Redesigning a minibinder for a DNA-binding surface

A site that mixes exposed aromatic rings with arginines and lysines poses a double problem: a binder has to cover nonpolar surface while accommodating positive charges beside it. The target here was a bacterial protein containing a methylated-DNA-[protein]-cysteine S-methyltransferase DNA-binding domain. All structures and binding outcomes below were computed, not measured.

Target sequence: MLKAGTANANYQRIWATVKAIPRGKVASYGQIADLAGLPGKARLVGRALGFAPKDLAVPWQRVINSQGKISFPPGSEYFEKQKGLLQSEEVVVLNGRIKLKQFQWQPDLTELLFTLQY

The starting 70-residue, three-helix binder: DDLEFFAAFFLPFYPEDDADDEEFARAFEAVKAALRAGEPPPPPPPGLDEEDAEELEEFFEEYLEYMREQ

Predicted structure:
């Protein structure tokens, strides 16, 4: 929140890109970095998600690692929260993993043009 | 709690292995323990290059500032 008020344009790009993930789809941290015009900056995506303003309603649950793994290990409070949010979007979560071939966001050319208009 | 939420977003600093869920859980617990102690998360073995280490430190300092304001 405070850092969002002083955050550089990169946070805004990342938040906008994550908000563009369709309901029922997921994206990896690296994929979000690429689409936000920040290639190689997967770590910055994670950082931006941690500081996302609650009012912006950034769908952080849709962001997973490159192996399709939920961001939290089983047994943590947020594992159940991310899993529950994804399941409410009809994303199948098995053993903390999501089949990327089925659920990974694959923006078409039109979506890419709108996402990359930075 | 916010500590556990933030701990997940440090995990992109740690290697992702296809088959090692135990290593993932260990990294998460190490990050949580460090944040709880008010200390920067440990870098993954064999360490981070200078730019990545600086990025980790900057994220940690930003987290500390955020927590002071809560």
């Amino acid at each position: 929140m405070l850092k969002a008020g002083t955050a550089n344009a990169n946070y805004q790009r990342i938040w906008a890109t994550v908000k563009a993930i369709p309901r029922g789809k997921v994206a990896s941290y690296g994929q979000i970095a690429d689409l936000a015009g920040l290639p190689g900056k997967a770590r910055l995506v994670g950082r931006a998600l941690g500081f996302a303003p609650k009012d912006l309603a950034v769908p952080w649950q849709r962001v997973i690692n490159s192996q399709g793994k939920i961001s939290f290990p089983p047994g943590s409070e947020y594992f159940e929260k991310q899993k529950g949010l994804l399941q409410s979007e009809e994303v199948v979560v098995l053993n903390g993993r999501i089949k990327l071939k089925q659920f990974q966001w694959q923006p078409d050319l039109t979506e890419l043009l709108f996402t990359l208009q930075y | 709690d916010d500590l556990e939420f933030f701990a997940a977003f440090f995990l992109p600093f740690y290697p992702e292995d296809d088959a090692d869920d135990e290593e993932f859980a260990r990294a998460f617990e190490a990050v949580k323990a460090a944040l709880r102690a008010g200390e920067p998360p440990p870098p993954p073995p064999p360490g981070l290059d200078e730019e990545d280490a600086e990025e980790l430190e900057e994220f940690f300092e930003e987290y500390l500032e955020y927590m002071r304001e809560q």

Each candidate was made from the best sequence so far, called the working design, and compared with it. Replacements came in groups, so explanations involving any one of them are inferences.

Taken together, F5D and F28Y appeared to disfavor predicted binding strongly. Binder Phe5 had nestled against target Trp60, Phe72 and Tyr78, and binder Phe28 against target Phe72 and Pro73. No reliable complex emerged, but putting a carboxylate into that aromatic cluster was a likely cost.

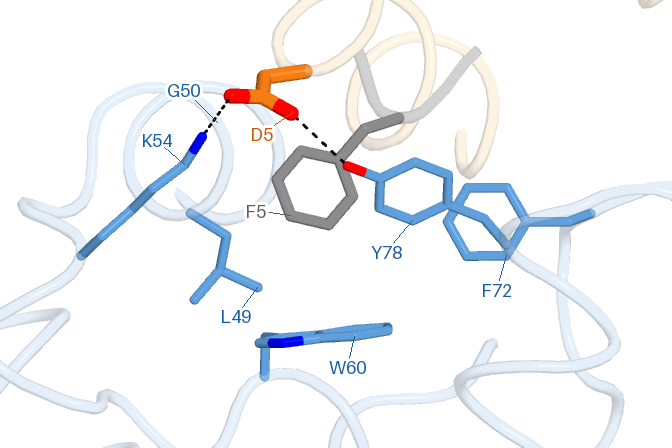
F5D near target Trp60, Phe72 and Tyr78, with the old side chain gray, the new one orange and target residues blue. Each close-up shows one of several predicted models, with close polar atoms joined by dashes; the description keeps to bonds found in a majority of the models.

The sequence containing E4V, F5I and P12Y was predicted to bind far more loosely. It removed an acid near target Glu77, but also the ring at binder position 5 and the proline touching target Tyr29 and Arg43. The pose was uncertain; lost packing may have outweighed any relief from repulsion.

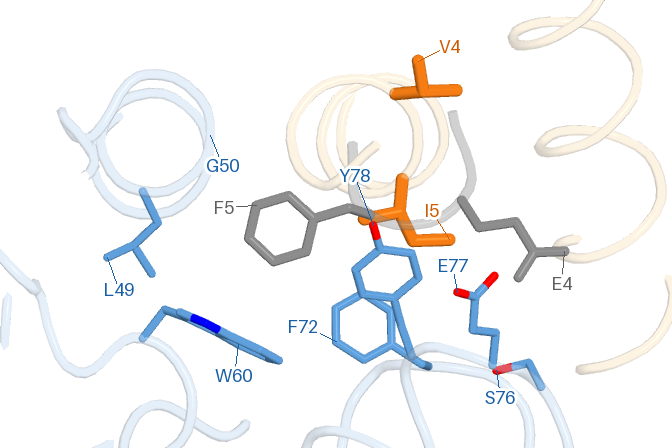
F5I and E4V near target Trp60, Phe72, Glu77 and Tyr78.

As for E16Y, F59N and Y66Q, modelled binding was much weaker. Binder Glu16 had hydrogen-bonded to target Ser66, while binder Phe59 and Tyr66 had covered target Phe51. This candidate could not be placed reliably, though small amides would plausibly cover that ring poorly.

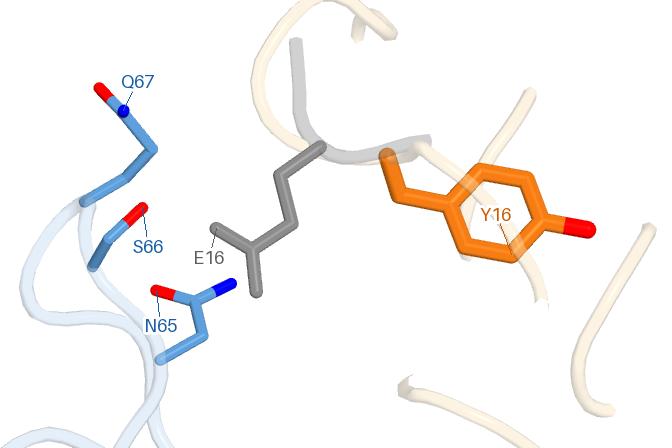
E16Y, overlaid on the earlier pose, near target Asn65, Ser66 and Gln67.

Put simply, D18A, D21N and E62W made the binder stick far less tightly in the model. The three acids had supplied hydrogen bonds to target Gln67 and Tyr11 and salt bridges to target Lys69, Arg97 and Arg47. With no dependable pose, lost charge pairing was only a likely explanation.

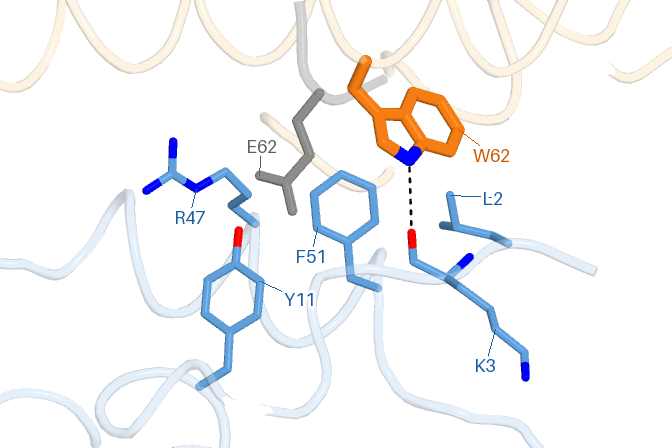
E62W near target Tyr11, Arg47 and Phe51.

What D2W, F28W and F59M did was sharply reduce predicted binding. Binder Asp2 had lacked a steady partner, whereas the two phenylalanines had rested on target Phe72 and Pro73, and Arg47 and Phe51, respectively. Their shapes may have mattered, but the new geometry was unresolved.

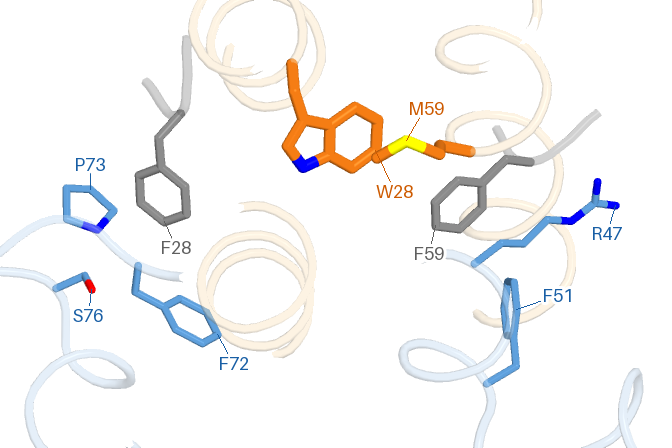
F28W and F59M, overlaid on the earlier pose, near target Arg47, Phe51, Phe72 and Pro73.

Following D2E, D20N and E55D, the binder was expected to bind less tightly. Its Asp55 gained a salt bridge to target Arg47, while Glu2 and Asn20 had no lasting contacts. However, binder Ala8 came away from target Ser71, and binder Pro12 from target Tyr29 and Arg43, perhaps costing more than the bridge repaid.

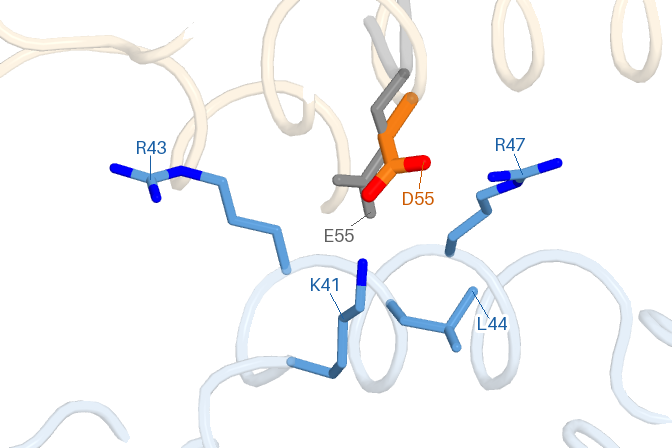
E55D near target Arg43, Leu44 and Arg47.

As a group, F13P, D18T and E62R appeared to disfavor modelled binding heavily. Binder Phe13 had leaned on target Arg43, and binder Asp18 had bonded to target Gln67. No trustworthy pose resulted, but proline could have distorted the first helix, and binder Arg62 could have repelled target Arg47.

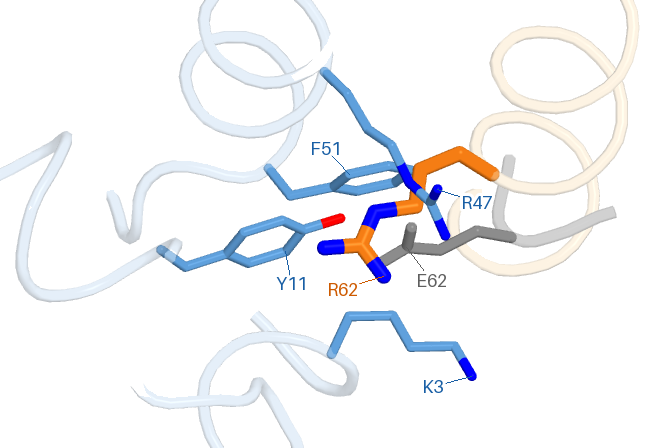
E62R, overlaid on the earlier pose, near target Tyr11, Arg47 and Phe51.

The candidate containing D18N, A25F and F28V bound much more loosely in the prediction. It enlarged a binder residue that had grazed target Pro73 and shrank the one covering target Phe72 and Pro73. That shift of bulk may have spoiled the fit, although the placement was too uncertain to tell.

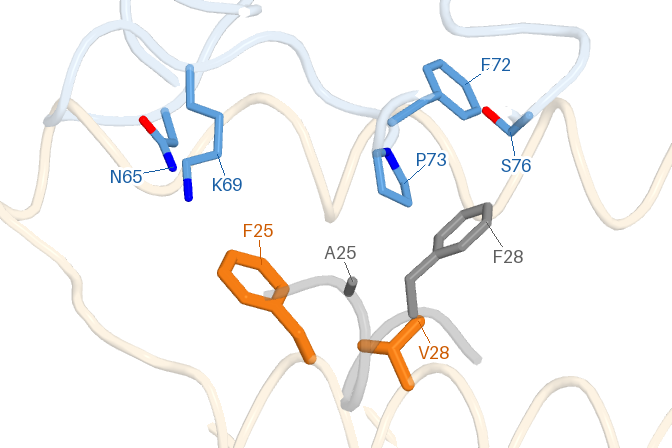
F28V and A25F, overlaid on the earlier pose, near target Lys69, Phe72 and Pro73.

As for E16P and F28Y, predicted binding was tighter. Binder Tyr28 kept the packing on target Phe72 and Pro73 and also reached Ser76, a suitable neighbor for a hydroxyl. Binder Pro16 gave up the contacts with target Asn65 and Ser66, but binder Asp17 took over, perhaps because proline reshaped the loop. This became the working design.

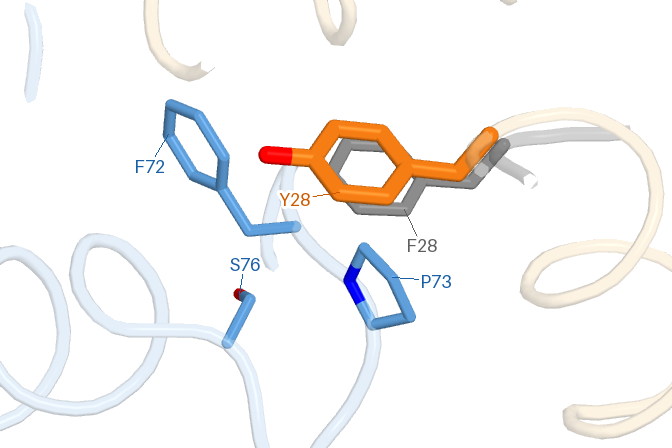
F28Y near target Phe72, Pro73 and Ser76.

In short, F5W, E62G and E65I made the modelled binder stick far less tightly. Its Trp5 kept the aromatic contacts and added a hydrogen bond to the backbone of target Gly50, while its Ile65 had no steady partner. Binder Gly62 lost the bonds to target Tyr11 and Arg47 and may have loosened the third helix, making it a reasonable suspect.

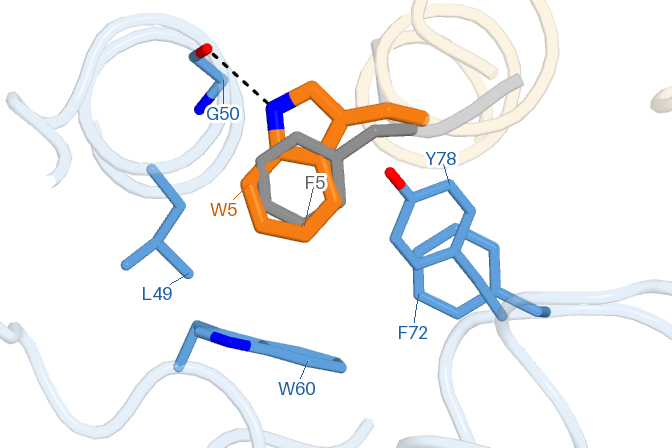
F5W near target Gly50, Trp60, Phe72 and Tyr78.

What L48W and E65Q did was greatly reduce computed binding. The old residues had only brushed target Arg43 and Met1, and neither new one held a contact. Elsewhere, binder Tyr28 lost target Ser76 and binder Glu55 lost target Leu44, while binder Phe24 gained packing. The contacts did not explain so large a drop.

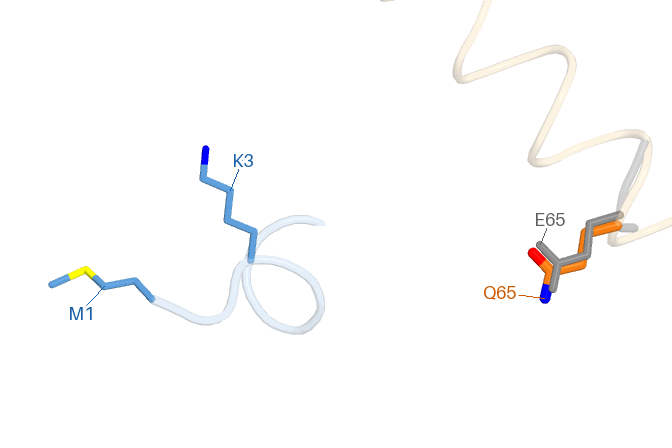
E65Q near target Met1 and Lys3.

Following Y28F and P45F, the binder was predicted to hold less tightly. Its position 45 stayed off the target, and its Phe28 no longer reached target Ser76. This suggested that the hydroxyl was useful, since gains at binder Glu4 and Phe24 did not compensate.

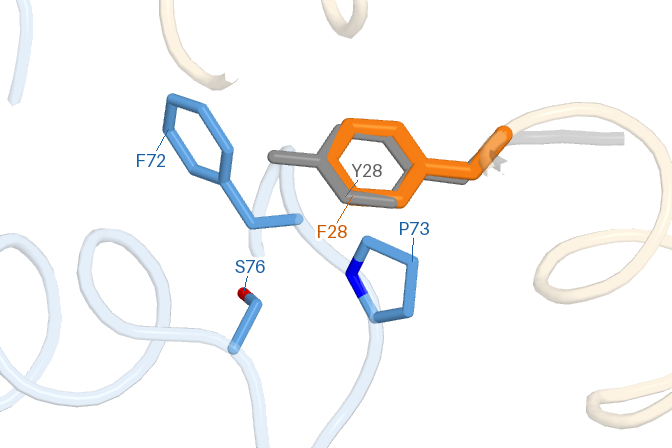
Y28F near target Phe72, Pro73 and Ser76.

Together, F5Y, F6Y and E51D appeared to disfavor predicted binding strongly. Binder Tyr5 bonded to the backbone of target Leu49 but left target Phe72, while binder Tyr6 kept its partners. The shorter binder Asp51 lost a salt bridge to target Lys41. Either loss could have contributed.

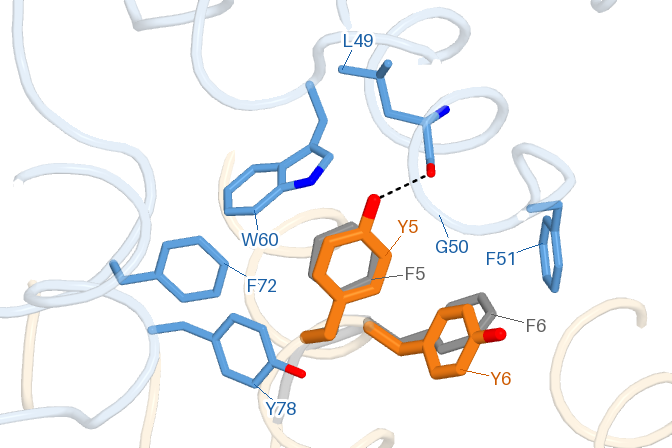
F5Y and F6Y near target Leu49, Phe51, Trp60 and Phe72.

The sequence containing D52W, E55Y and E58Y was modelled as binding far more loosely. These acids had engaged target Arg43, the Leu44 backbone and Arg47, respectively. No convincing arrangement was found, plausibly because neutral rings could not replace the charge pairing.

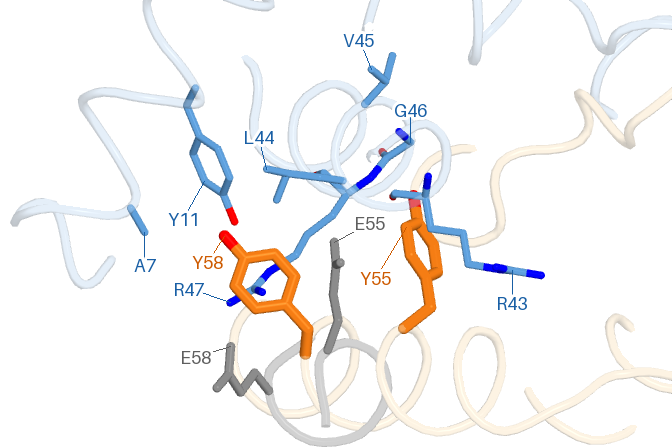
E55Y and E58Y, overlaid on the earlier pose, near target Arg43, Leu44 and Arg47.

As for Y28F, E39R and Y63F, predicted binding was looser. Binder Phe28 again lost target Ser76, although binder Glu4 picked it up. Binder Arg39 had no steady contact, and binder Phe63 only skimmed target Phe51, as before. The missing hydroxyl at position 28 was again a plausible cause.

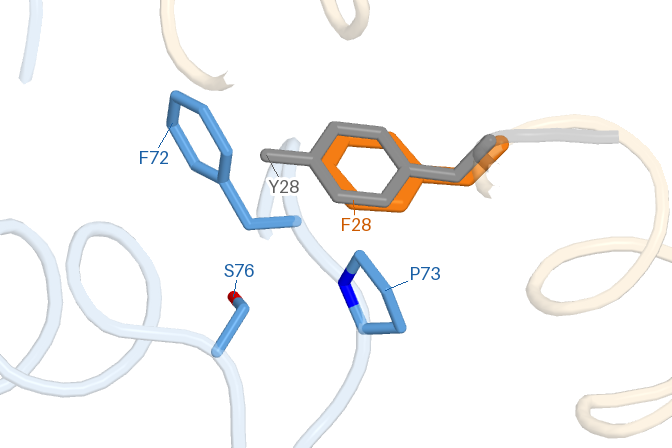
Y28F beside target Phe72, Pro73 and Ser76.

Put simply, D1S, P12L and Y63F made the binder stick more tightly in the model. Its Ser1 formed backbone hydrogen bonds with target Glu77 and Tyr78. Its Leu12 kept the backbone bond to target Arg43 and added packing against that residue and target Tyr29, while its Phe63 remained marginal. Less repulsion near target Glu77 and better nonpolar coverage may have outweighed the loss of binder Asp17's contacts. All three replacements were carried forward.

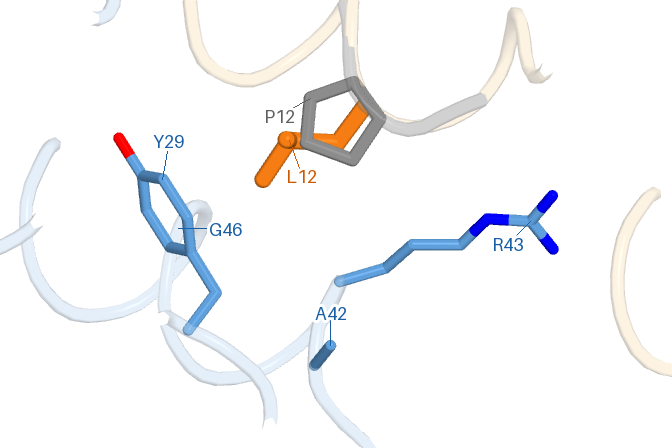
P12L near target Tyr29, Ala42, Arg43 and Gly46.

What A8G, D20P and E69Q did was boost predicted binding. Binder Gly8 retained only light contact with target Ser71 and Phe72, binder Pro20 grazed target Lys69, and binder Gln69 had no steady partner. Binder Asp17 regained target Asn65 and Ser66, while binder Phe24 left target Phe72 and Pro73. A stiffer loop may have helped, but the contacts gave no clear explanation. These replacements were kept too.

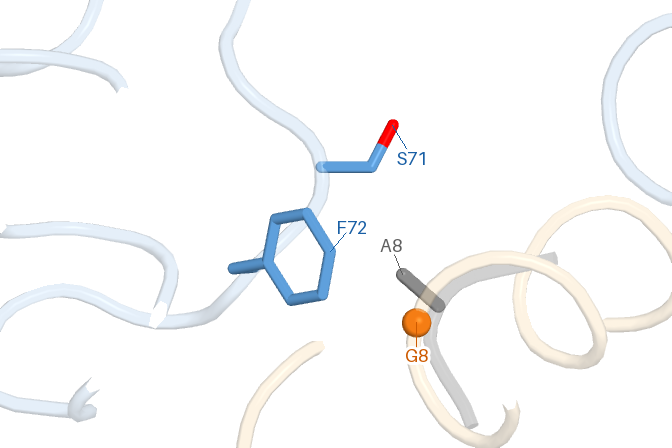
A8G near target Ser71 and Phe72.

That candidate was the best overall, carrying D1S, A8G, P12L, E16P, D20P, F28Y, Y63F and E69Q. It was predicted to bind far better than the start, with a confidently modelled interface.

Final sequence: SDLEFFAGFFLLFYPPDDAPDEEFARAYEAVKAALRAGEPPPPPPPGLDEEDAEELEEFFEEFLEYMRQQ

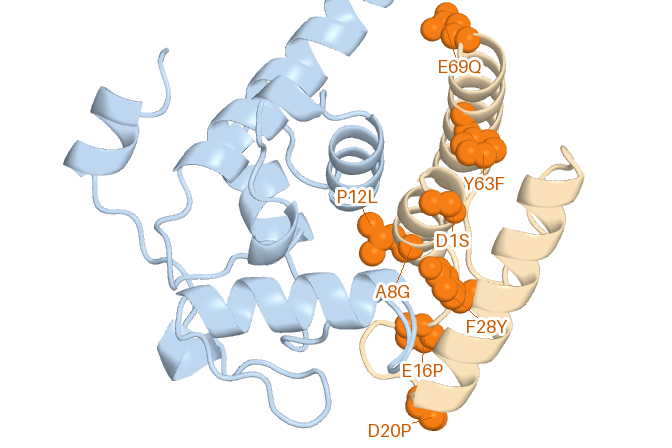
The final complex, with the target pale blue, the binder pale orange and side chains that differ from the start as orange spheres.

The predictions favored a nonpolar face on the binder's first helix: Phe5 against target Trp60, Phe72 and Tyr78, Phe6 and Phe9 around target Gly50, and Leu12 and Phe13 along target Arg43. Binder Phe59 and Tyr66 covered target Phe51. Tyrosine seemed preferable at binder position 28, beside target Phe72 and Pro73, although it was never changed alone and its Ser76 contact was absent from the final model.

Around that core, the predictions favored binder acids facing target bases: Asp21 with Lys69, Glu51 with Lys41, Asp52 with Arg43, and Glu58 and Glu62 with Arg47. Prolines at binder loop positions 16 and 20 accompanied gains, with binder Asp17 holding target Asn65 and Ser66. The models disfavored every combination that replaced binder Phe5, Phe59 or Glu62, so the changes to avoid were those that disturbed these rings or stripped away the paired acids, even when a new hydrogen bond came in exchange.